# Substitutions in a nanobody against a Saprospirales DUF3024 protein

The starting design was a 115-residue nanobody (VHH), modelled against a DUF3024 domain-containing protein from Saprospirales. All structures and binding outcomes here were computed, not measured.

Target sequence: MKSKDIQKGTTPEQAHELLYKYHEFIRPPEEIRNKLDIGYSFDGRYIEFFEIRPDWTDKTIIRHHPYAKIRYVKAHGVWRLFWRRASGKWETYKPFPESSDLGDLLEVIDEDSYGCFKG

Starting nanobody: QVQLQESGGGLVQAGGSLRLSCAVSGITFSTYHMYWYRQAPGKQRELVAIIYSDGGTNYADSAKGRFTISRDNTKNTVYLQMDNLKPEDTAVYYCNAWGSYRVYWGQGTQVTVSS

A model of the two together, with the target as the first chain:
Amino acid sequence: MKSKDIQKGTTPEQAHELLYKYHEFIRPPEEIRNKLDIGYSFDGRYIEFFEIRPDWTDKTIIRHHPYAKIRYVKAHGVWRLFWRRASGKWETYKPFPESSDLGDLLEVIDEDSYGCFKG
Amino acid sequence: QVQLQESGGGLVQAGGSLRLSCAVSGITFSTYHMYWYRQAPGKQRELVAIIYSDGGTNYADSAKGRFTISRDNTKNTVYLQMDNLKPEDTAVYYCNAWGSYRVYWGQGTQVTVSS
């Protein structure tokens, strides 16, 4: 039985709800969100996660620090995971580069076994 | 296993100074934001200071100008230098590591400031 035929995994339509619930789960406590928060964007193909924090010299400036990107590849029904190098370039996350189940990639980001995502 | 161990608390007279330390093991320390919180008897726990993984800092209004947070990534340790202490600073001080959805707390160290 072919894996493509058994389960489609997480579709982009299903991803909206999963990301909403995941975001609620990972956000820091409300009392510190003006000093550190987590945001994401999803345009139907690309998911990007970022830390939100004020500039520590000018608190009126809010900075986004992207730390993970996930791309949906419709032809194969998979999500592909990227991490952001210090240079600002996105690179395939080679230890676990893709999954048909978006939740798998979210768990990989949370484990952050090699220190690639948060920091 | 993740461990956060605070030290450096104690009894000090008003106007005095203390330096708290928090030694951290079991995580990739350099990638975590580190926090100091405090909780006085009968009060809610409150944030004192944040030091981000990149070294930037942010302080609660009650700490500005008197407290300094710092980190040493080679020793996996975060510090809180507390100067010009006041009786209202009396509390249990906790260090905290937050990364992703994972929250790790220390056991706390008591700071008591006598008038």

Residues are numbered sequentially along each chain, without an antibody numbering scheme. In CDR1, the binder's T31, H33 and Y35 met target K118, L36, E51 and I32. Framework L47 lay against target I32 and K35, while I50, Y52, D54 and N58 of CDR2 faced target K35, L36 and R53. In CDR3, W98 rested on target R27, P28, L36 and I38, and S100, Y101 and R102 reached target F25, I26, D110, E111 and K118.

Each mutant was built on, and compared with, the current lead, meaning the best design up to that point.

## 1. T31E+N58Y

The binder's T31, in CDR1, lay against target K118, and N58, in CDR2, against target K35. Together the substitutions were expected to hurt binding. The mutant could not be placed reliably on the target, so neither its contacts nor the blame could be assigned.

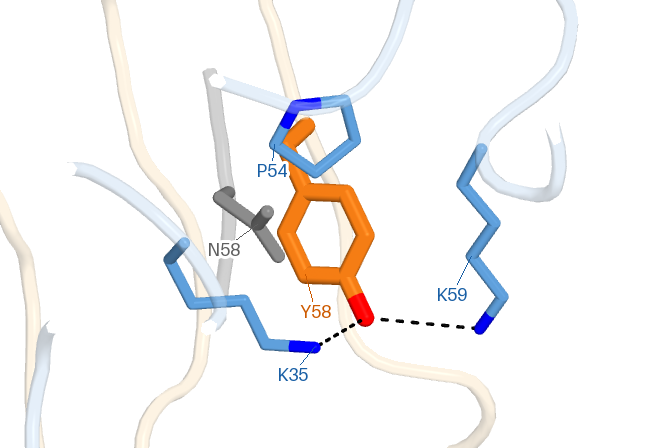
N58Y with target K35, P54 and K59, showing the old side chain in gray, the new one in orange and target residues in blue. Only one of the repeated predictions is pictured each time, with dashes for its possible hydrogen bonds; a bond that most other predictions lack is treated as absent in the text.

## 2. N58S+S100G

Binder N58 touched target K35, while S100 in CDR3 hydrogen-bonded to target D110 and K118. Shrinking both was expected to make little difference. S58 still met K35, and G100 only grazed target I26. Unless the two effects cancelled, the serine's hydrogen bonds were probably worth little.

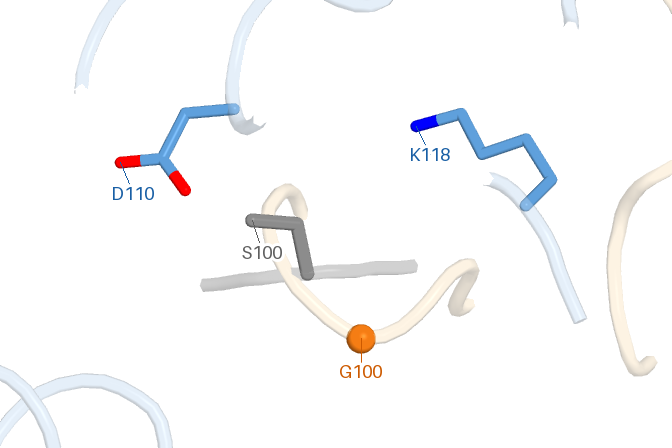
S100G with target D110 and K118.

## 3. T57V

T57 in CDR2 only brushed target W56. Replacing its hydroxyl with a methyl was expected to leave binding about the same. V57 hydrogen-bonded to target K59 through its own backbone, which requires no particular side chain.

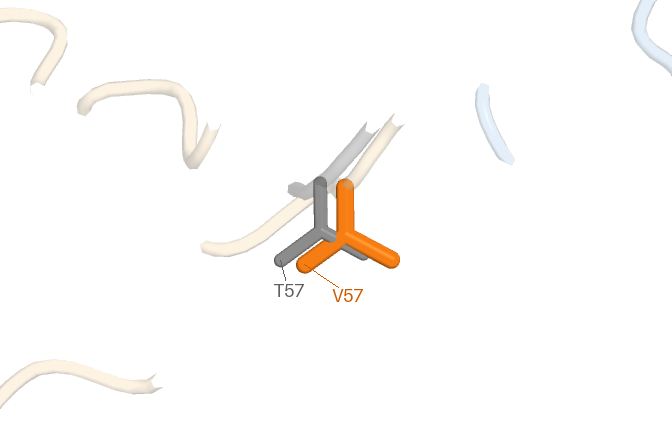
T57V, with no target residue near enough to draw.

## 4. S100R

This substitution lengthened the CDR3 serine that bonded to target D110 and K118. It was expected to help greatly, and the mutant became the current lead. R100 lay against target I38 and Y67, formed a salt bridge with E51 and hydrogen-bonded to the backbone of F117. Arginine probably suited the site because its long stem could cover nonpolar surface while its charged tip reached partners beyond serine's range.

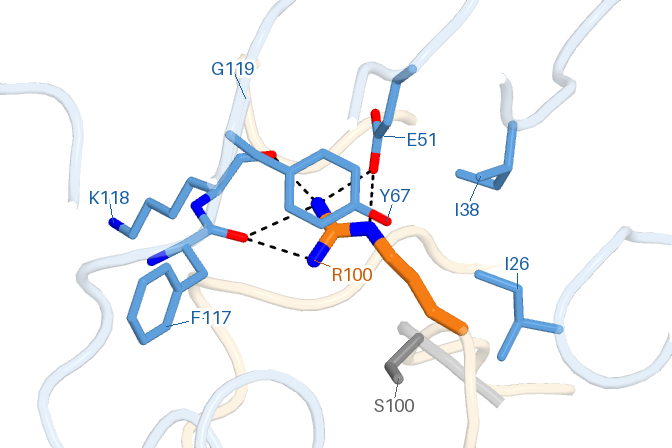
S100R with target I38, E51, Y67, F117 and their neighbours.

## 5. S53R

The binder's S53, in CDR2, had no persistent contact with the target. No real change was expected from arginine here, and it was not kept. The new side chain formed a salt bridge with target E51, touched K118 and hydrogen-bonded to its backbone, but also came close to the target's own R53. Repulsion between the positive charges may have offset the gains.

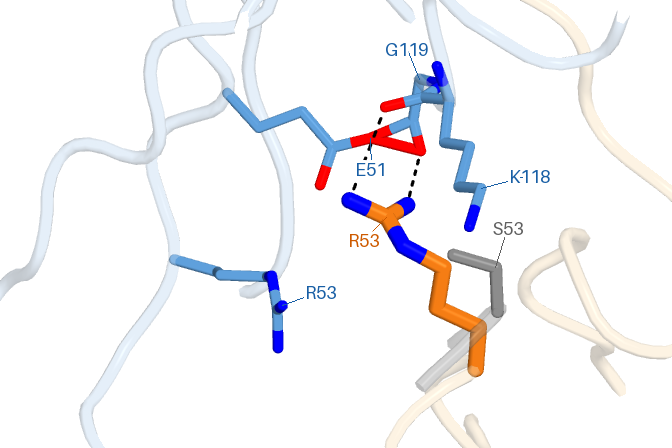
Binder S53R with target E51, R53, K118 and G119.

## 6. D54N+R100M

D54 in CDR2 formed a salt bridge with target R53, and R100 in CDR3 formed one with target E51. Making both neutral was expected to hurt badly. No dependable pose emerged. Losing the charge pairs was a plausible cause, though their separate shares were unknown.

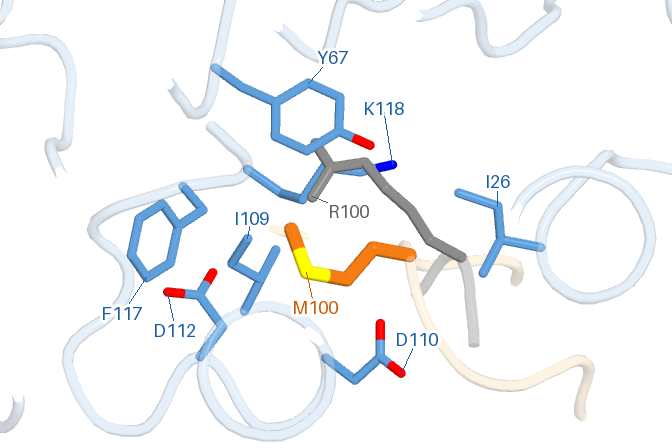
R100M with target I26, Y67, D110, F117 and nearby residues.

## 7. Y59R

Y59 in CDR2 made only glancing contact with target K35. With arginine in its place, binding was expected to hold steady. R59 was just as marginal a neighbour of K35, suggesting that this position contributed little to the interface.

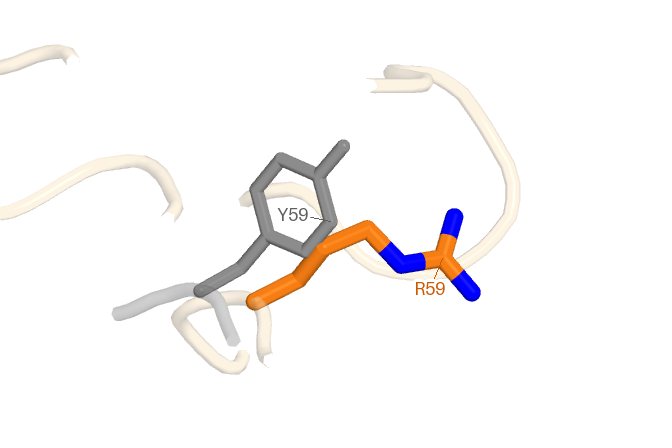
Y59R, with no target residue within drawing range.

## 8. D54F

Here an aromatic ring replaced the CDR2 aspartate paired with target R53. The substitution was expected to hurt severely, and the complex could not be modelled with confidence. Phenylalanine can stack against arginine, but that apparently could not replace a complementary charge in this spot.

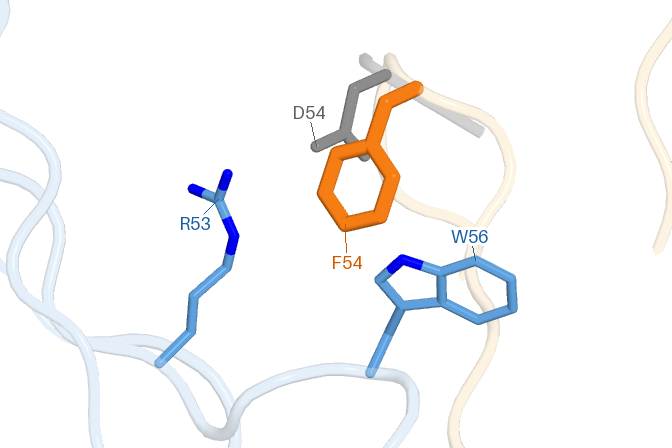
D54F with target R53 and W56.

## 9. Y52N

Y52 in CDR2 hydrogen-bonded to the backbone of target K35 and leaned on target R53. Asparagine was expected to hurt a great deal. The mutant had no reliable placement. Although asparagine can form hydrogen bonds, it probably lacked the reach and flat surface to serve both partners.

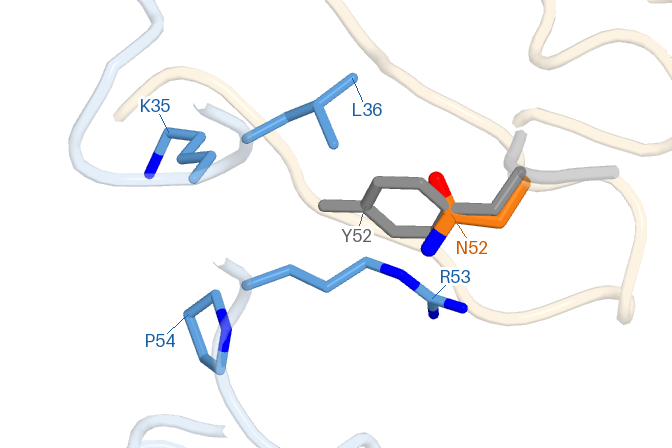
Y52N with target K35, L36, R53 and P54.

## 10. Y35D

The binder's Y35, in CDR1, lightly touched target I32 and L36. Changing it to aspartate was expected to hurt heavily. No trustworthy pose was found, and such light contacts hardly explained the loss. A charge beside those nonpolar residues may have been costly to bury.

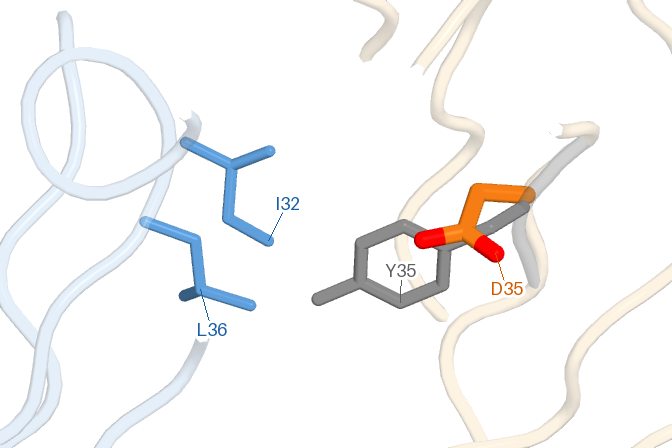
Y35D, laid onto the earlier design's pose, with target I32 and L36.

## 11. H33A

H33 in CDR1 sat against target L36 and E51 and hydrogen-bonded to E51. Trimming it to alanine was expected to hurt sharply. The binding mode became uncertain, presumably because a methyl group could neither fill the ring's space nor donate its hydrogen bond.

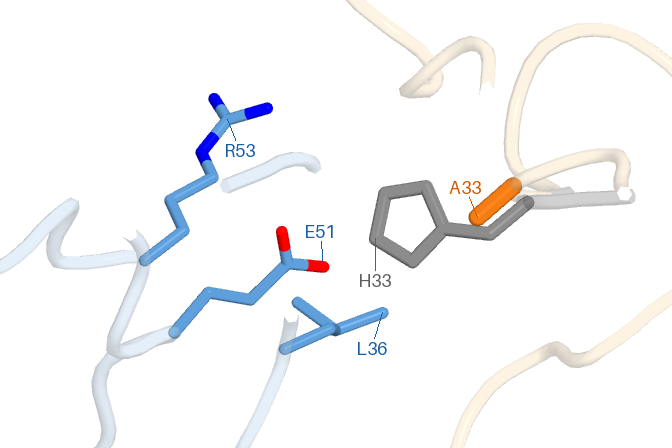
H33A with target L36, E51 and R53.

## 12. Y52E

Glutamate replaced the CDR2 tyrosine that spanned the target's K35 backbone and R53. This was expected to hurt considerably, and it yielded no convincing pose. An acid near two basic residues might look attractive, but charge apparently could not stand in for the ring and its hydroxyl.

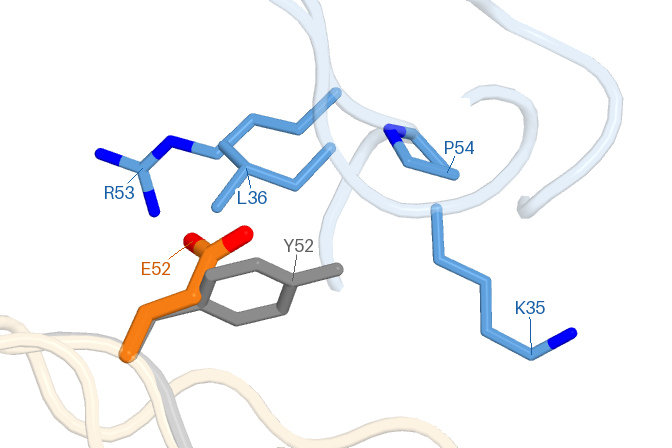
Y52E, overlaid on the earlier design's pose, with target K35, L36, R53 and P54.

## 13. Y52T

Threonine offered a hydroxyl on a much shorter side chain, in place of the tyrosine touching target K35 and R53. It was expected to hurt substantially. Again the nanobody could not be positioned with confidence. Taken with asparagine and glutamate, this suggested that position 52 needed tyrosine's length and aromatic face, beyond polarity alone.

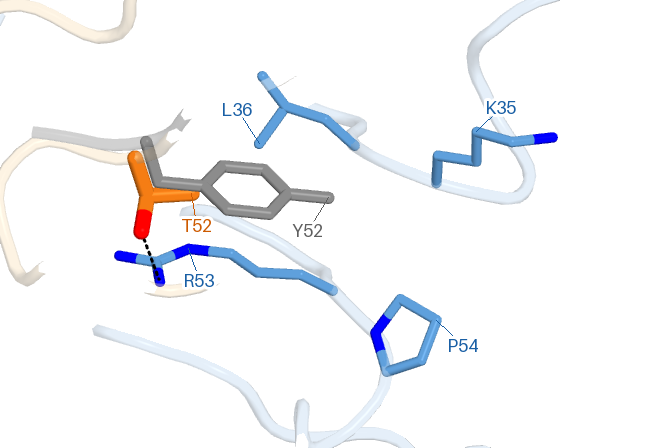
Y52T with target K35, L36, R53 and P54.

## 14. W98Y

In the current lead, W98 of CDR3 rested on target P28. The smaller aromatic was expected to hurt. Y98 touched target P28 and P29 and gained a hydrogen bond to the backbone of R27, so the contacts did not explain the decline. Tryptophan's broader ring may simply have filled the space better.

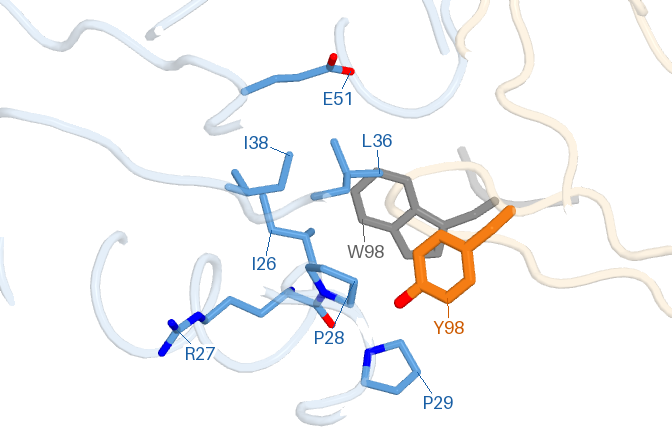
W98Y with target R27, P28, P29 and surrounding residues.

## 15. Y35I+T57V

Binder Y35 in CDR1 skimmed target I32 and L36, and T57 in CDR2 now skimmed target K59. The pair was expected to help markedly, and both substitutions entered the current lead. I35 only grazed I32, and V57 had no lasting contact. Their neighbours changed more: framework Y37 gained contact with target I32, and the binder's I50 moved from target K35 to L36.

A compact nonpolar residue at 35 may have let these hydrophobic surfaces settle together, which would also fit the result with aspartate. T57V alone had been neutral in an earlier background, but Y35I was never tested alone, so the gain belonged to the pair.

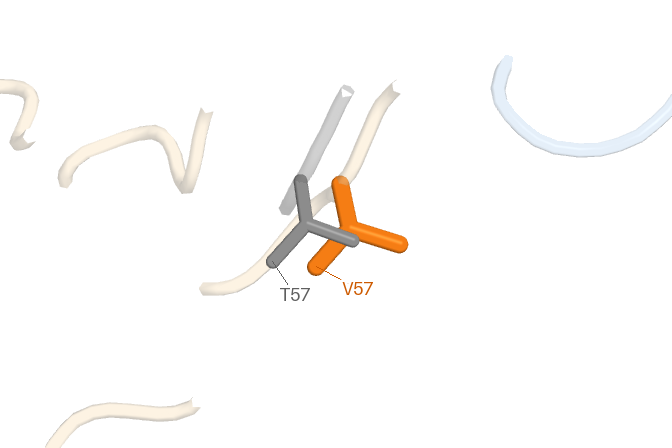
T57V in the double mutant, with no target residue close enough to show.

## 16. I50Y

I50 in CDR2 now sat against target L36. Enlarging it to tyrosine was expected to hurt greatly. Y50 touched target K35 and hydrogen-bonded to its backbone, but binder H33 no longer packed against target E51, and binder Y37 lost target I32. The larger ring probably wedged the surfaces apart, costing more than its new bond returned.

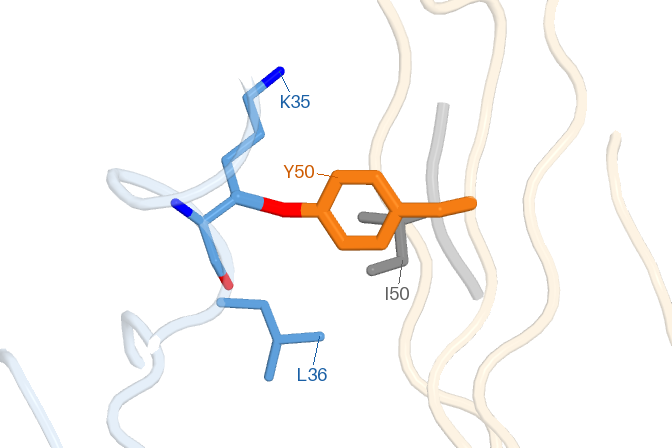
I50Y with target K35 and L36.

## 17. R100N

R100 in CDR3 engaged target I38, E51, Y67 and the F117 backbone. Shortening it to asparagine was expected to hurt. N100 exchanged those contacts for a hydrogen bond to the backbone of target I109. Like the original serine, it found a polar partner but seemed to lack the length and charge that this site rewarded.

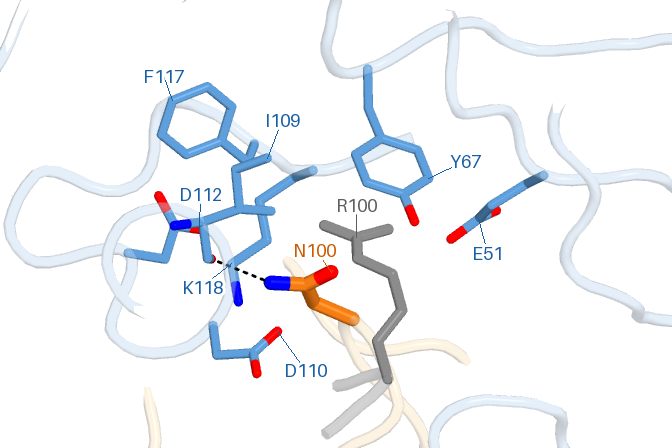
R100N with target E51, Y67, I109, F117 and adjacent residues.

## 18. T31G

T31 in CDR1 by now made only faint contact with target K118 and G119. Removing its side chain was expected to help, and this mutant became the current lead. G31 still brushed K118, and no new contact accounted for the gain. Glycine may have eased crowding or allowed a more favourable loop shape.

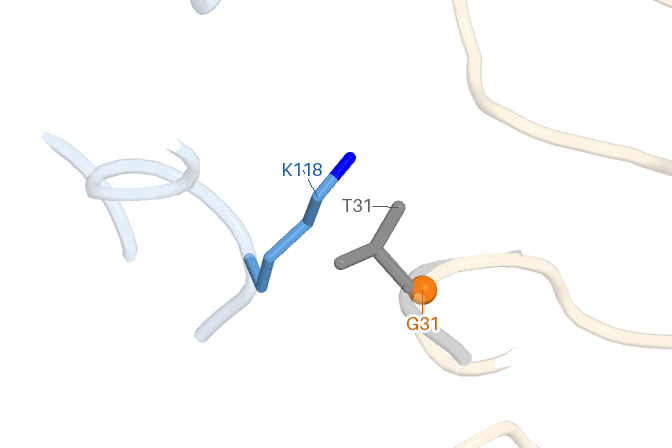
T31G with target K118.

## The final design

The best design carried T31G+Y35I+T57V+S100R. It had a confidently modelled interface and was predicted to bind far better than the starting nanobody.

Final nanobody: QVQLQESGGGLVQAGGSLRLSCAVSGITFSGYHMIWYRQAPGKQRELVAIIYSDGGVNYADSAKGRFTISRDNTKNTVYLQMDNLKPEDTAVYYCNAWGRYRVYWGQGTQVTVSS

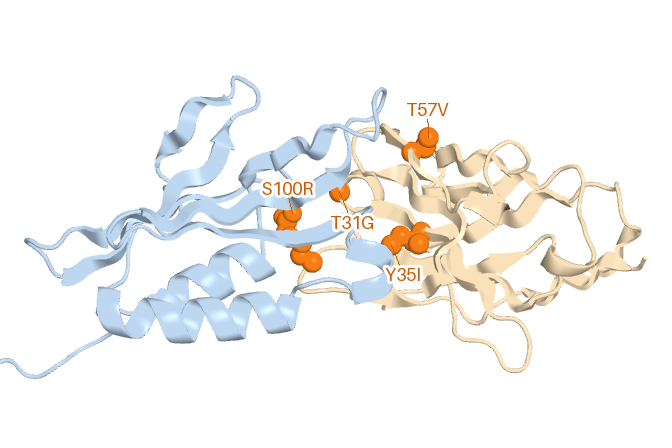
The final complex, with the target in pale blue, the binder in pale orange and side chains that differ from the start as orange spheres.

## What the target wants from a binder

The predictions favored complementary charges at neighbouring target strand residues: a long, positive arginine at binder position 100 for E51, and aspartate at 54 for R53. They also favored histidine at 33, bonding to target E51, and tyrosine at 52, spanning the target's K35 backbone and R53.

Over the target's nonpolar I32 and L36, the preferred arrangement was compact isoleucines at binder 35 and 50, with the former tested only alongside V57. Tryptophan at 98 covered target P28, L36 and I38, and glycine was preferred to threonine at 31. Binder Y37 and L47 on target I32, Y101 on F25, I26 and D110, and R102 paired with E111 completed much of the interface, although none was varied. Binder positions 53, 57 and 59 tolerated the substitutions tried.

The predictions argued against an acid at 35, a bulky ring at 50 or 54, and smaller side chains at 33, 52, 98 or 100. An added hydrogen bond or salt bridge brought no predicted gain where it came with disturbed packing or a nearby like charge.